The target was immunity protein 27 of a polymorphic toxin system from Sphingomonadales.

Target sequence, possibly a single domain of the protein: MMDPLLPHEIELTGKWIALDGDVQGDAVCERIDYLTEILDVVQDHPQAGGWRRLFRDPADGRYWELTYPQAELHAGGPPALRWISDDEMKQEYGFSG

Starting nanobody, numbered sequentially along the chain: QVQLVESGGGLVQAGGSLRLSCAASGSVSSINIMGWYRQAPGKERELVAAILINASGTYYADSVKGRFTISRDNAKNTVYLQMNSLKPEDTAVYYCAAIVGAGSYRYWGQGTQVTVSS

Predicted complex (target, then binder):
Amino acid sequence: MMDPLLPHEIELTGKWIALDGDVQGDAVCERIDYLTEILDVVQDHPQAGGWRRLFRDPADGRYWELTYPQAELHAGGPPALRWISDDEMKQEYGFSG
Amino acid sequence: QVQLVESGGGLVQAGGSLRLSCAASGSVSSINIMGWYRQAPGKERELVAAILINASGTYYADSVKGRFTISRDNAKNTVYLQMNSLKPEDTAVYYCAAIVGAGSYRYWGQGTQVTVSS
């Protein structure tokens, strides 16, 4: 069983690593994959659609955003999962819980 | 495991059109993103377009915006790349890619050659 999100964590950033002429997600990518299966999907971003997706951690009620921060360089990978403050959530998603 | 089979490449004159297809088979239920990369001789492979499988969303590289359209047929586990107004600079091997989960694995097809003559 992979670890749940810890109280002090604020960002998980996956990387693709080169392996024998191919690429593979690192351990952080695998953990993000696991976490997105257990977190509650809330909604997609109003402008970016599913490329930015809001989740809620049912264990402690924190909100997290799945993004693809290297999309500008490589478009479509690897993922990141970051905690999102109430202020930013309202600004970006118009969501008030 | 996921297998990807590309088709639709070929030789075309500048200004012409081609439509690429990529059919996925195997463990397809875990695929969340499919897309097209290309690699010209002496260059690194670059992403051209991507589409979300289980949500709304597409992405296009700036060099192809307005000319290329990515689409999907989930019933056939197939994505398409409609390439219009082709330029010699679009000449490359085009690879289909499938991304599993949130990005933990990426699978490649064999590639299909697109050659645009001036």

All structures and binding effects described here were predicted by computation, and none was measured.

The first variant carried p.Ala50Leu in CDR2, where the alanine only grazed target Trp51. It underperformed the starting design in silico, and no reliable binding pose emerged. Leucine was probably too large for the space beside the tryptophan. The starting design remained the incumbent, the best design so far.

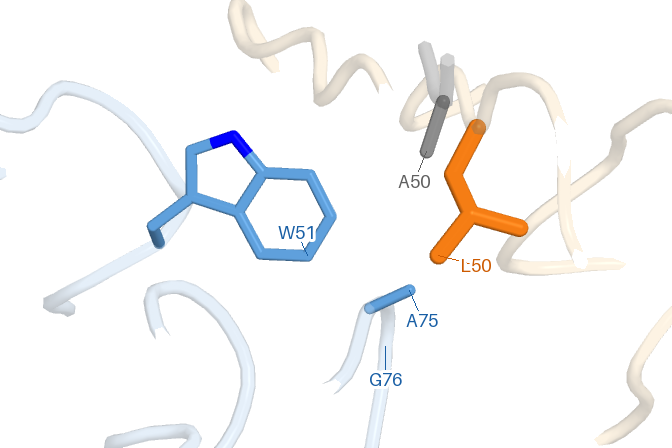
The p.Ala50Leu site, with the old side chain in gray, the new one in orange, and target Trp51, Ala75 and Gly76 in blue. In every panel, a dashed line is a polar contact in that particular model; the discussion ignores those that don't recur across predictions.

The next variant combined p.Ile33Arg, p.Ile51Phe, p.Gly57Phe and p.Arg106Ile. In CDR1, Ile33 lay against target Trp51 and Tyr68. In CDR2, Ile51 had no consistent contact and Gly57 brushed target Trp51, while Arg106 in CDR3 rested on target Trp16. The combination was predicted to stabilize the complex and became the incumbent.

Arg33 kept both aromatic contacts and added hydrogen bonds to the backbone of target Gly76 and Gly77, as suits a side chain with an aliphatic stem and a polar tip. Phe57 packed against target Trp51 and formed a backbone hydrogen bond with it, whereas Phe51 hardly reached it. Ile106 retained target Trp16 and gained packing and a backbone hydrogen bond with target Gln24. The pose shifted, bringing framework Tyr37 onto target Trp16 and Gly76 at the cost of backbone hydrogen bonds from binder Ser56, Thr58 and Gly103. The new contacts plausibly outweighed these losses, but no single substitution could be credited.

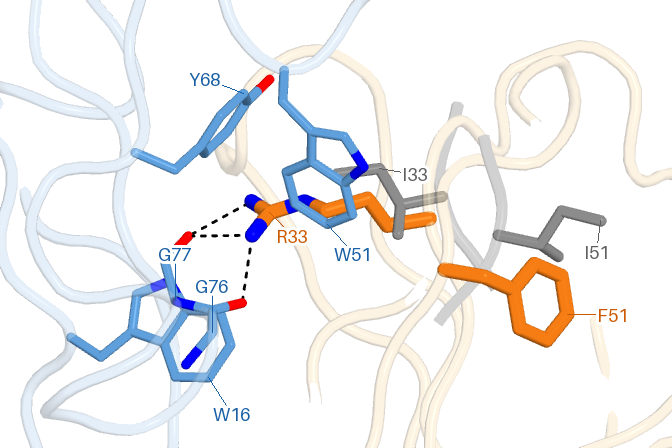
The p.Ile33Arg and p.Ile51Phe sites with target Trp16, Trp51, Tyr68, Gly76 and Gly77.

On this background, p.Phe51Tyr added a hydroxyl to a binder residue in marginal contact with target Trp51. The variant was expected to be a weaker binder and was set aside. It could not be placed confidently on the target. So faint a contact did not explain the loss, although the hydroxyl may have disturbed the nanobody's own packing.

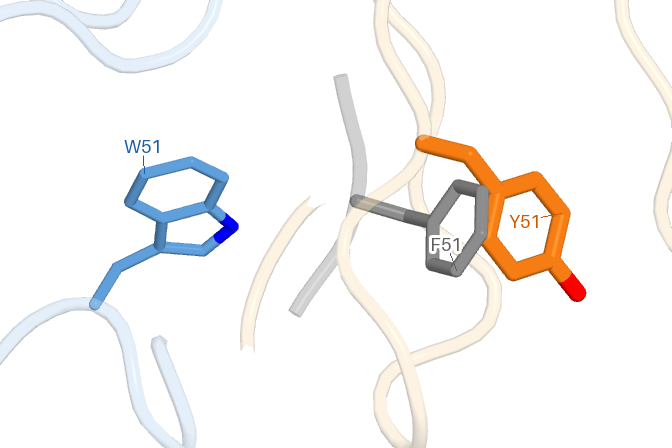
The binder's p.Phe51Tyr site with target Trp51.

Another variant introduced p.Tyr59Val, p.Gly101Asn, p.Ser104Arg and p.Tyr105Arg. Binder Tyr59 lay on target Trp51, Gly101 skimmed target Asp33, and Tyr105 touched target Gln24. Ser104 sat against Glu30 and Asp33 of a target helix and hydrogen bonded to the aspartate. The set was predicted to be severely damaging and gave no credible pose. Nearby acidic residues were thus no guarantee that arginines would help. Losing the compact serine may have mattered, though the four effects could not be separated.

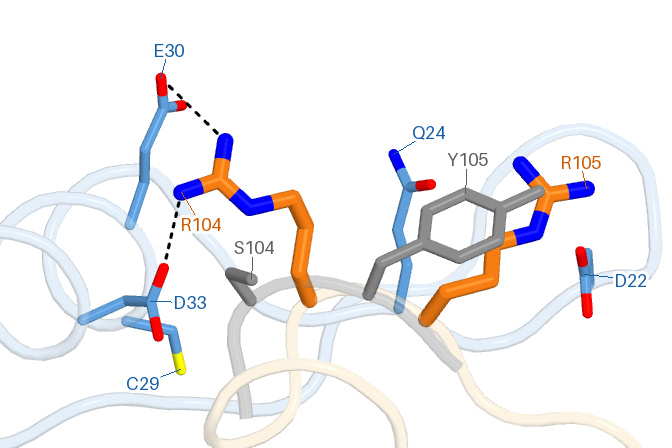
The p.Ser104Arg and p.Tyr105Arg sites with target Asp22, Gln24, Cys29, Glu30 and Asp33.

The single substitution p.Tyr59Arg replaced the CDR2 tyrosine that rested on target Trp51. This variant outperformed the incumbent in silico and was carried forward. Arg59 still packed against the tryptophan, while binder Phe57 exchanged its packing on target Trp51 for contact with target Gln47. The flexible arginine may have let CDR2 settle more favorably, and its positive charge could suit the face of an indole ring.

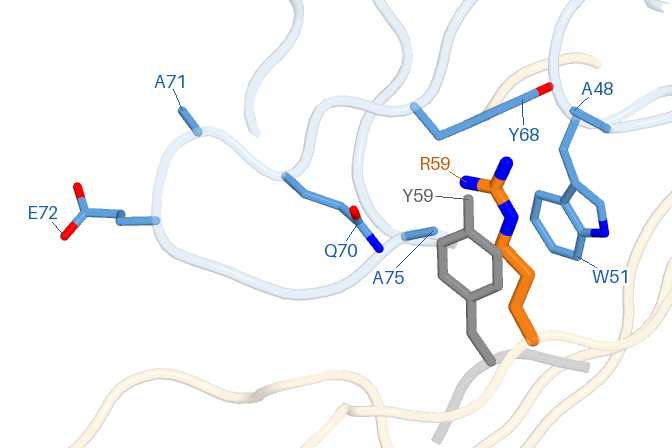
The p.Tyr59Arg site among target residues including Ala48, Trp51, Tyr68 and Gln70.

In CDR3, p.Val100Arg changed a valine that scarcely reached target Asp33. It was predicted to be tolerated, with no clear gain, so the incumbent kept valine. The arginine formed no persistent contact with the target, which probably explained why its charge made little difference.

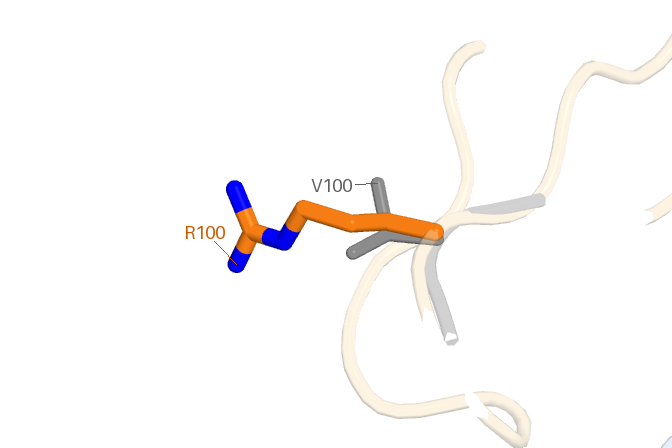
The p.Val100Arg site, with no target residue near enough to be drawn.

The substitution p.Ala50Leu was then tested on the current incumbent, in which Ala50 packed directly against target Trp51. It was predicted to destabilize the complex greatly, and no dependable pose was found. The penalty exceeded that in the starting design, consistent with a closer fit that left still less room for a branched side chain.

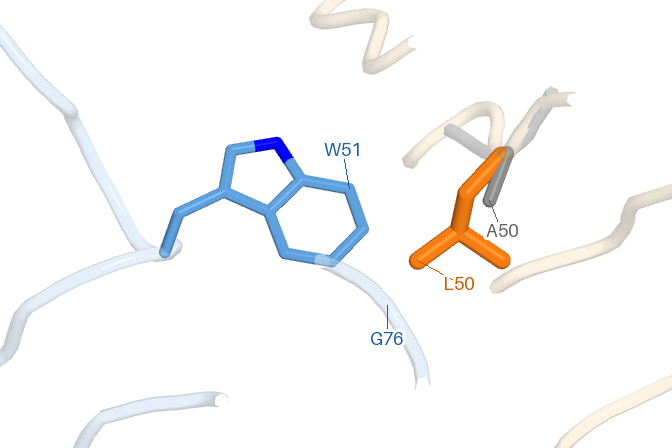
The p.Ala50Leu variant laid onto the earlier design's pose, with target Trp51 and Gly76.

Two residues along, p.Leu52Pro altered a CDR2 leucine that contacted target Gly50 and Trp51. The change was predicted to be advantageous, and Pro52 joined the incumbent. Proline kept the same partners, and the new interactions appeared in CDR3, where Ala102, Gly103 and Ser104 gained backbone hydrogen bonds to target Tyr68, Trp16 and Gly25, respectively. A shorter, more rigid residue in one loop may therefore have helped another loop to seat.

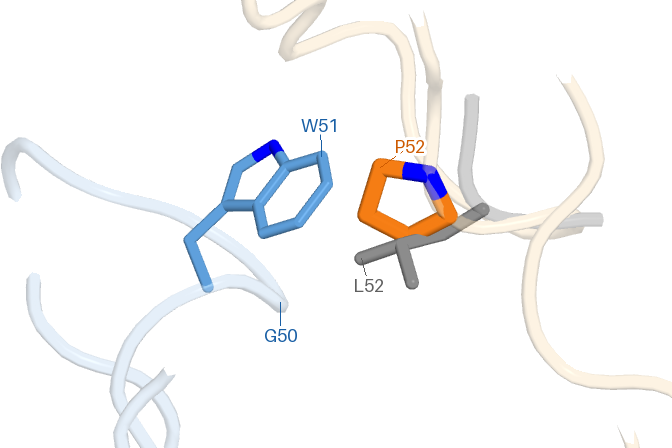
The p.Leu52Pro site with target Gly50 and Trp51.

Next, p.Arg33Trp exchanged the CDR1 arginine that lay against target Trp51 and Tyr68 and bonded to the backbone of target Gly76 and Gly77. The variant was expected to be a much weaker binder, and its placement was uncertain. Tryptophan offers ample packing surface, but its rigid ring and single donor probably could not reproduce arginine's reach to the two glycines.

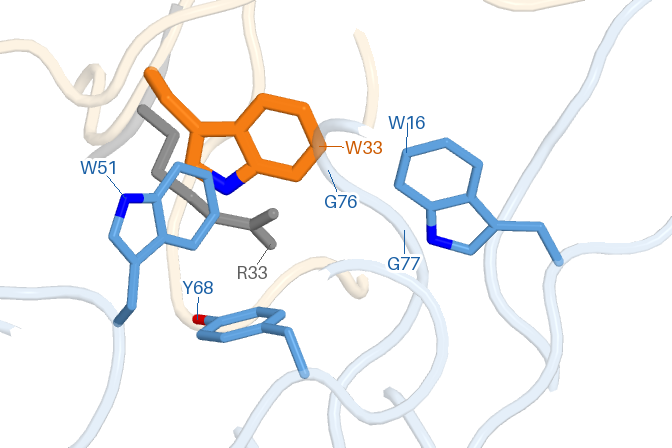
The p.Arg33Trp site with target Trp16, Trp51, Tyr68, Gly76 and Gly77.

A further variant brought together p.Phe51Ile, p.Phe57His, p.Gly103Lys and p.Ser104Leu. Binder Phe51 grazed target Trp51, while Phe57 made a backbone hydrogen bond to it and covered target Gln47 through Gly49. Gly103 made backbone hydrogen bonds to target Trp16 and Asp33. Ser104 bonded to target Gly25 and Asp33 and nestled against the helix at Cys29, Glu30 and Asp33. The variant underperformed by a wide margin in silico and had no well-defined pose. Larger side chains at 103 and 104 could have pushed the CDR3 backbone from its partners, although the CDR2 changes may also have contributed.

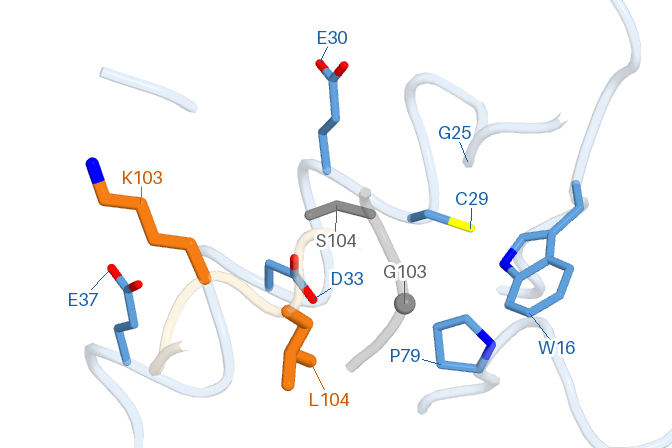
The p.Ser104Leu and p.Gly103Lys sites laid onto the earlier design's pose, near target Trp16, Gly25, Cys29, Glu30 and Asp33.

With p.Arg59Tyr, position 59 returned to its original residue. By now Arg59 touched target Trp51 and Gln70 and hydrogen bonded to the backbone of target Tyr68. The reversion was predicted to destabilize the complex strongly. Tyrosine packed against target Trp51, His74 and Ala75 but did not supply that bond. Binder Arg33 also lost its bond to target Gly76, and framework Glu44 and Arg45 lost their packing on target Leu73 and Val23. Arg59, which was retained, thus appeared to support the fit well beyond its own neighborhood.

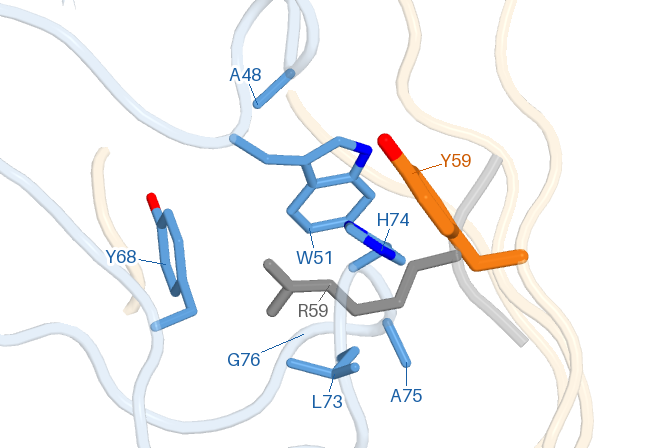
The p.Arg59Tyr site among target residues including Trp51, Tyr68, His74 and Ala75.

The substitution p.Ile99Val removed one carbon from a CDR3 side chain resting on target Trp16. The variant underperformed the incumbent in silico. Valine still touched the tryptophan, but binder Glu44 no longer packed against target Leu73, nor Arg59 against target Gln70. The longer isoleucine may have filled the space better and steadied the nanobody's orientation.

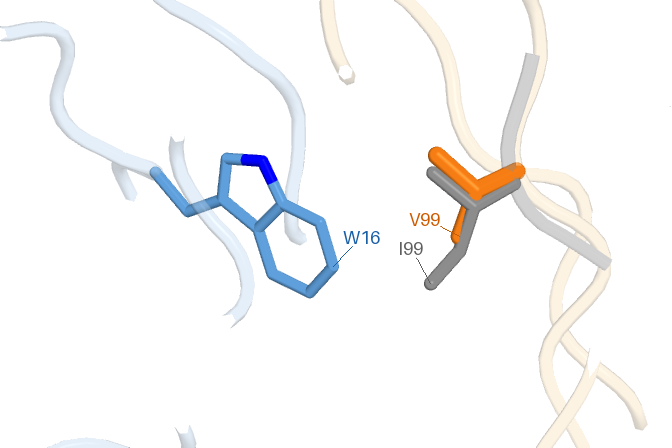
The p.Ile99Val site with target Trp16.

The following variant contained p.Arg59Lys, p.Ile99Leu, p.Gly101Tyr and p.Gly103Leu. Arg59 engaged target Trp51, Tyr68 and Gln70, and Ile99 lay on target Trp16. Gly101 lightly contacted target Asp33 and Tyr68, while Gly103 bonded to target Trp16 and Asp33. Together the changes were predicted to be highly damaging, leaving no trustworthy pose. Two were chemically conservative, so crowding or distortion at the two glycines seemed the likelier cause, but this variant could not establish it.

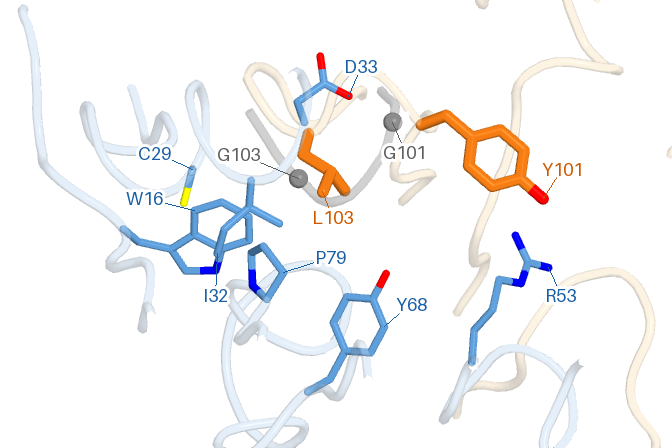
The p.Gly103Leu and p.Gly101Tyr sites among target residues including Trp16, Asp33, Tyr68 and Pro79.

The substitutions p.Arg33Val, p.Pro52His, p.Ile99Met and p.Ile106Ser involved both of the target's interface tryptophans. Binder Arg33 and Pro52 contacted target Trp51 and its neighbors, while Ile99 and Ile106 contacted target Trp16, with Ile106 also engaging target Gln24. This variant was expected to bind far more weakly, and no convincing complex was obtained. Valine could not make arginine's side-chain hydrogen bonds and serine offered little nonpolar surface, so both patches may have suffered at once.

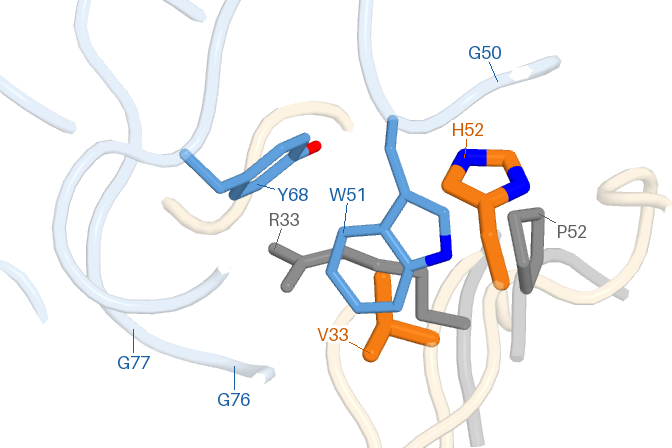
The p.Arg33Val and p.Pro52His sites with target Gly50, Trp51, Tyr68, Gly76 and Gly77.

Two reversions, p.Arg33Ile and p.Ile106Arg, were then combined with p.Gly101Asn and p.Ala102Ser. Arg33 spanned target Trp51, Tyr68, Gly76 and Gly77, and Ile106 met target Trp16 and Gln24. Gly101 brushed target Asp33 and Tyr68, whereas Ala102 made backbone hydrogen bonds to both and packed against target Leu66 and Pro79. The variant greatly underperformed in silico and lacked a reliable pose. The reversions presumably gave up hydrogen bonds gained earlier, and serine may have suited alanine's nonpolar surroundings poorly, but the individual costs were unknown.

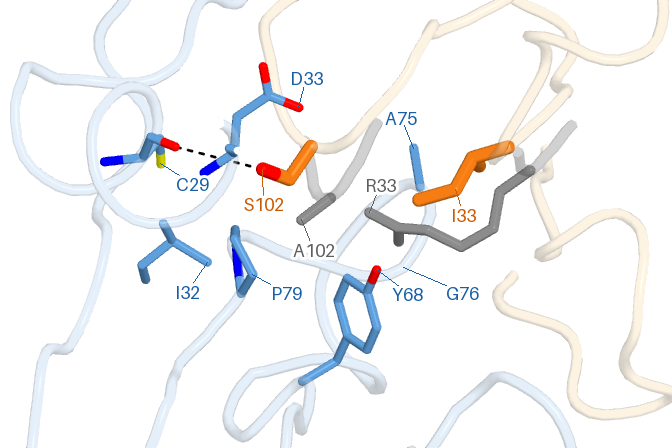
The p.Ala102Ser and p.Arg33Ile sites among target residues including Asp33, Tyr68, Gly76 and Pro79.

Tested alone, p.Gly101Tyr placed a ring on a CDR3 residue that made only glancing contact with target Asp33 and Tyr68. It was predicted to destabilize the complex severely, and the nanobody could not be positioned with confidence. Those sparse contacts did not account for the effect. The loop may have needed glycine's small size or backbone freedom, an inference consistent with the combinations that had put asparagine or tyrosine here.

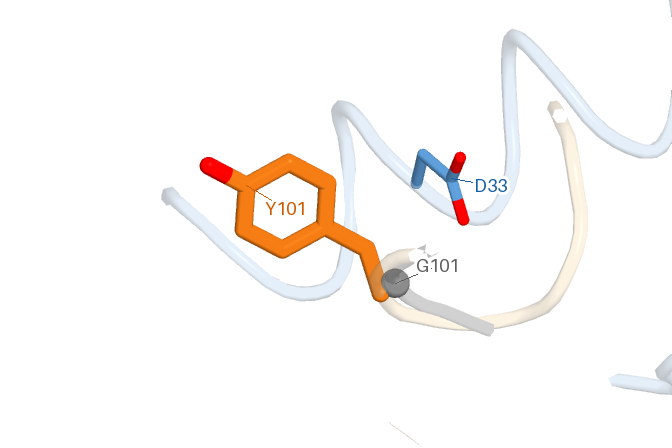
The p.Gly101Tyr site with target Asp33.

In CDR2, p.Phe57Tyr modified the residue that lay across target Gln47, Ala48 and Gly49 and made a backbone hydrogen bond to target Trp51. It was predicted to be tolerated but brought no clear advantage, so phenylalanine stayed. Tyrosine preserved the bond and the packing on target Ala48, while binder Ser104 lost its backbone bond to target Asp33. The shared ring probably sufficed, although the contacts did not show why the losses cost so little.

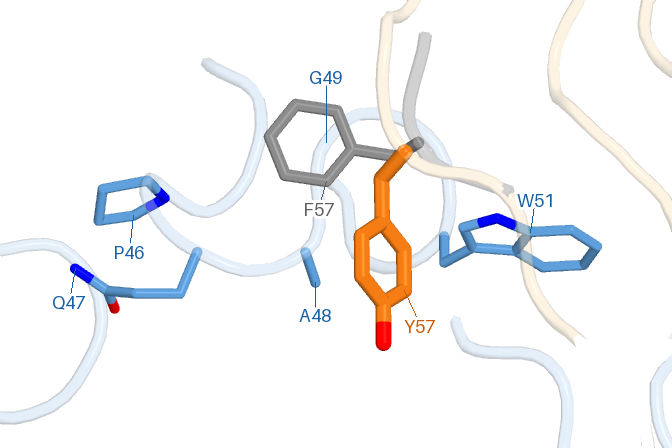
The p.Phe57Tyr site with target Pro46, Gln47, Ala48, Gly49 and Trp51.

The best design overall carried p.Ile33Arg, p.Ile51Phe, p.Leu52Pro, p.Gly57Phe, p.Tyr59Arg and p.Arg106Ile. It far outperformed the starting nanobody in silico, and its interface was predicted with confidence.

Final sequence: QVQLVESGGGLVQAGGSLRLSCAASGSVSSINRMGWYRQAPGKERELVAAFPINASFTRYADSVKGRFTISRDNAKNTVYLQMNSLKPEDTAVYYCAAIVGAGSYIYWGQGTQVTVSS

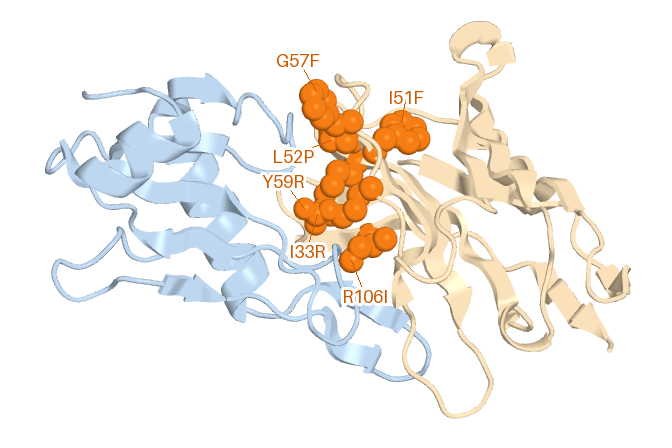
The whole final complex, with the target in pale blue, the binder in pale orange, and side chains that differ from the start as orange spheres.

The predictions favored a binder that gripped both target tryptophans and fitted a compact loop against the target's acidic helix. Around target Trp51, they favored a small alanine at binder position 50, proline at 52, an aromatic ring at 57, and arginines at 33 and 59 that both packed and hydrogen bonded to the target backbone. Around target Trp16, the preferred design had nonpolar isoleucines at 99 and 106, supported by framework Tyr37 and Trp108. Near target Asp33, it kept the small binder residues Gly101, Ala102, Gly103 and Ser104, the last three supplying backbone hydrogen bonds.

Single substitutions argued against bulk at binder positions 50 and 101, tryptophan at 33, tyrosine at 51 or 59, and a shorter side chain at 99. Enlarging 103 or 104 also appeared unfavorable, though that evidence came only from combinations. Added positive charge was not enough in itself: the arginines of the favored design at 33 and 59 had an aromatic surface to lie on and a backbone acceptor within reach.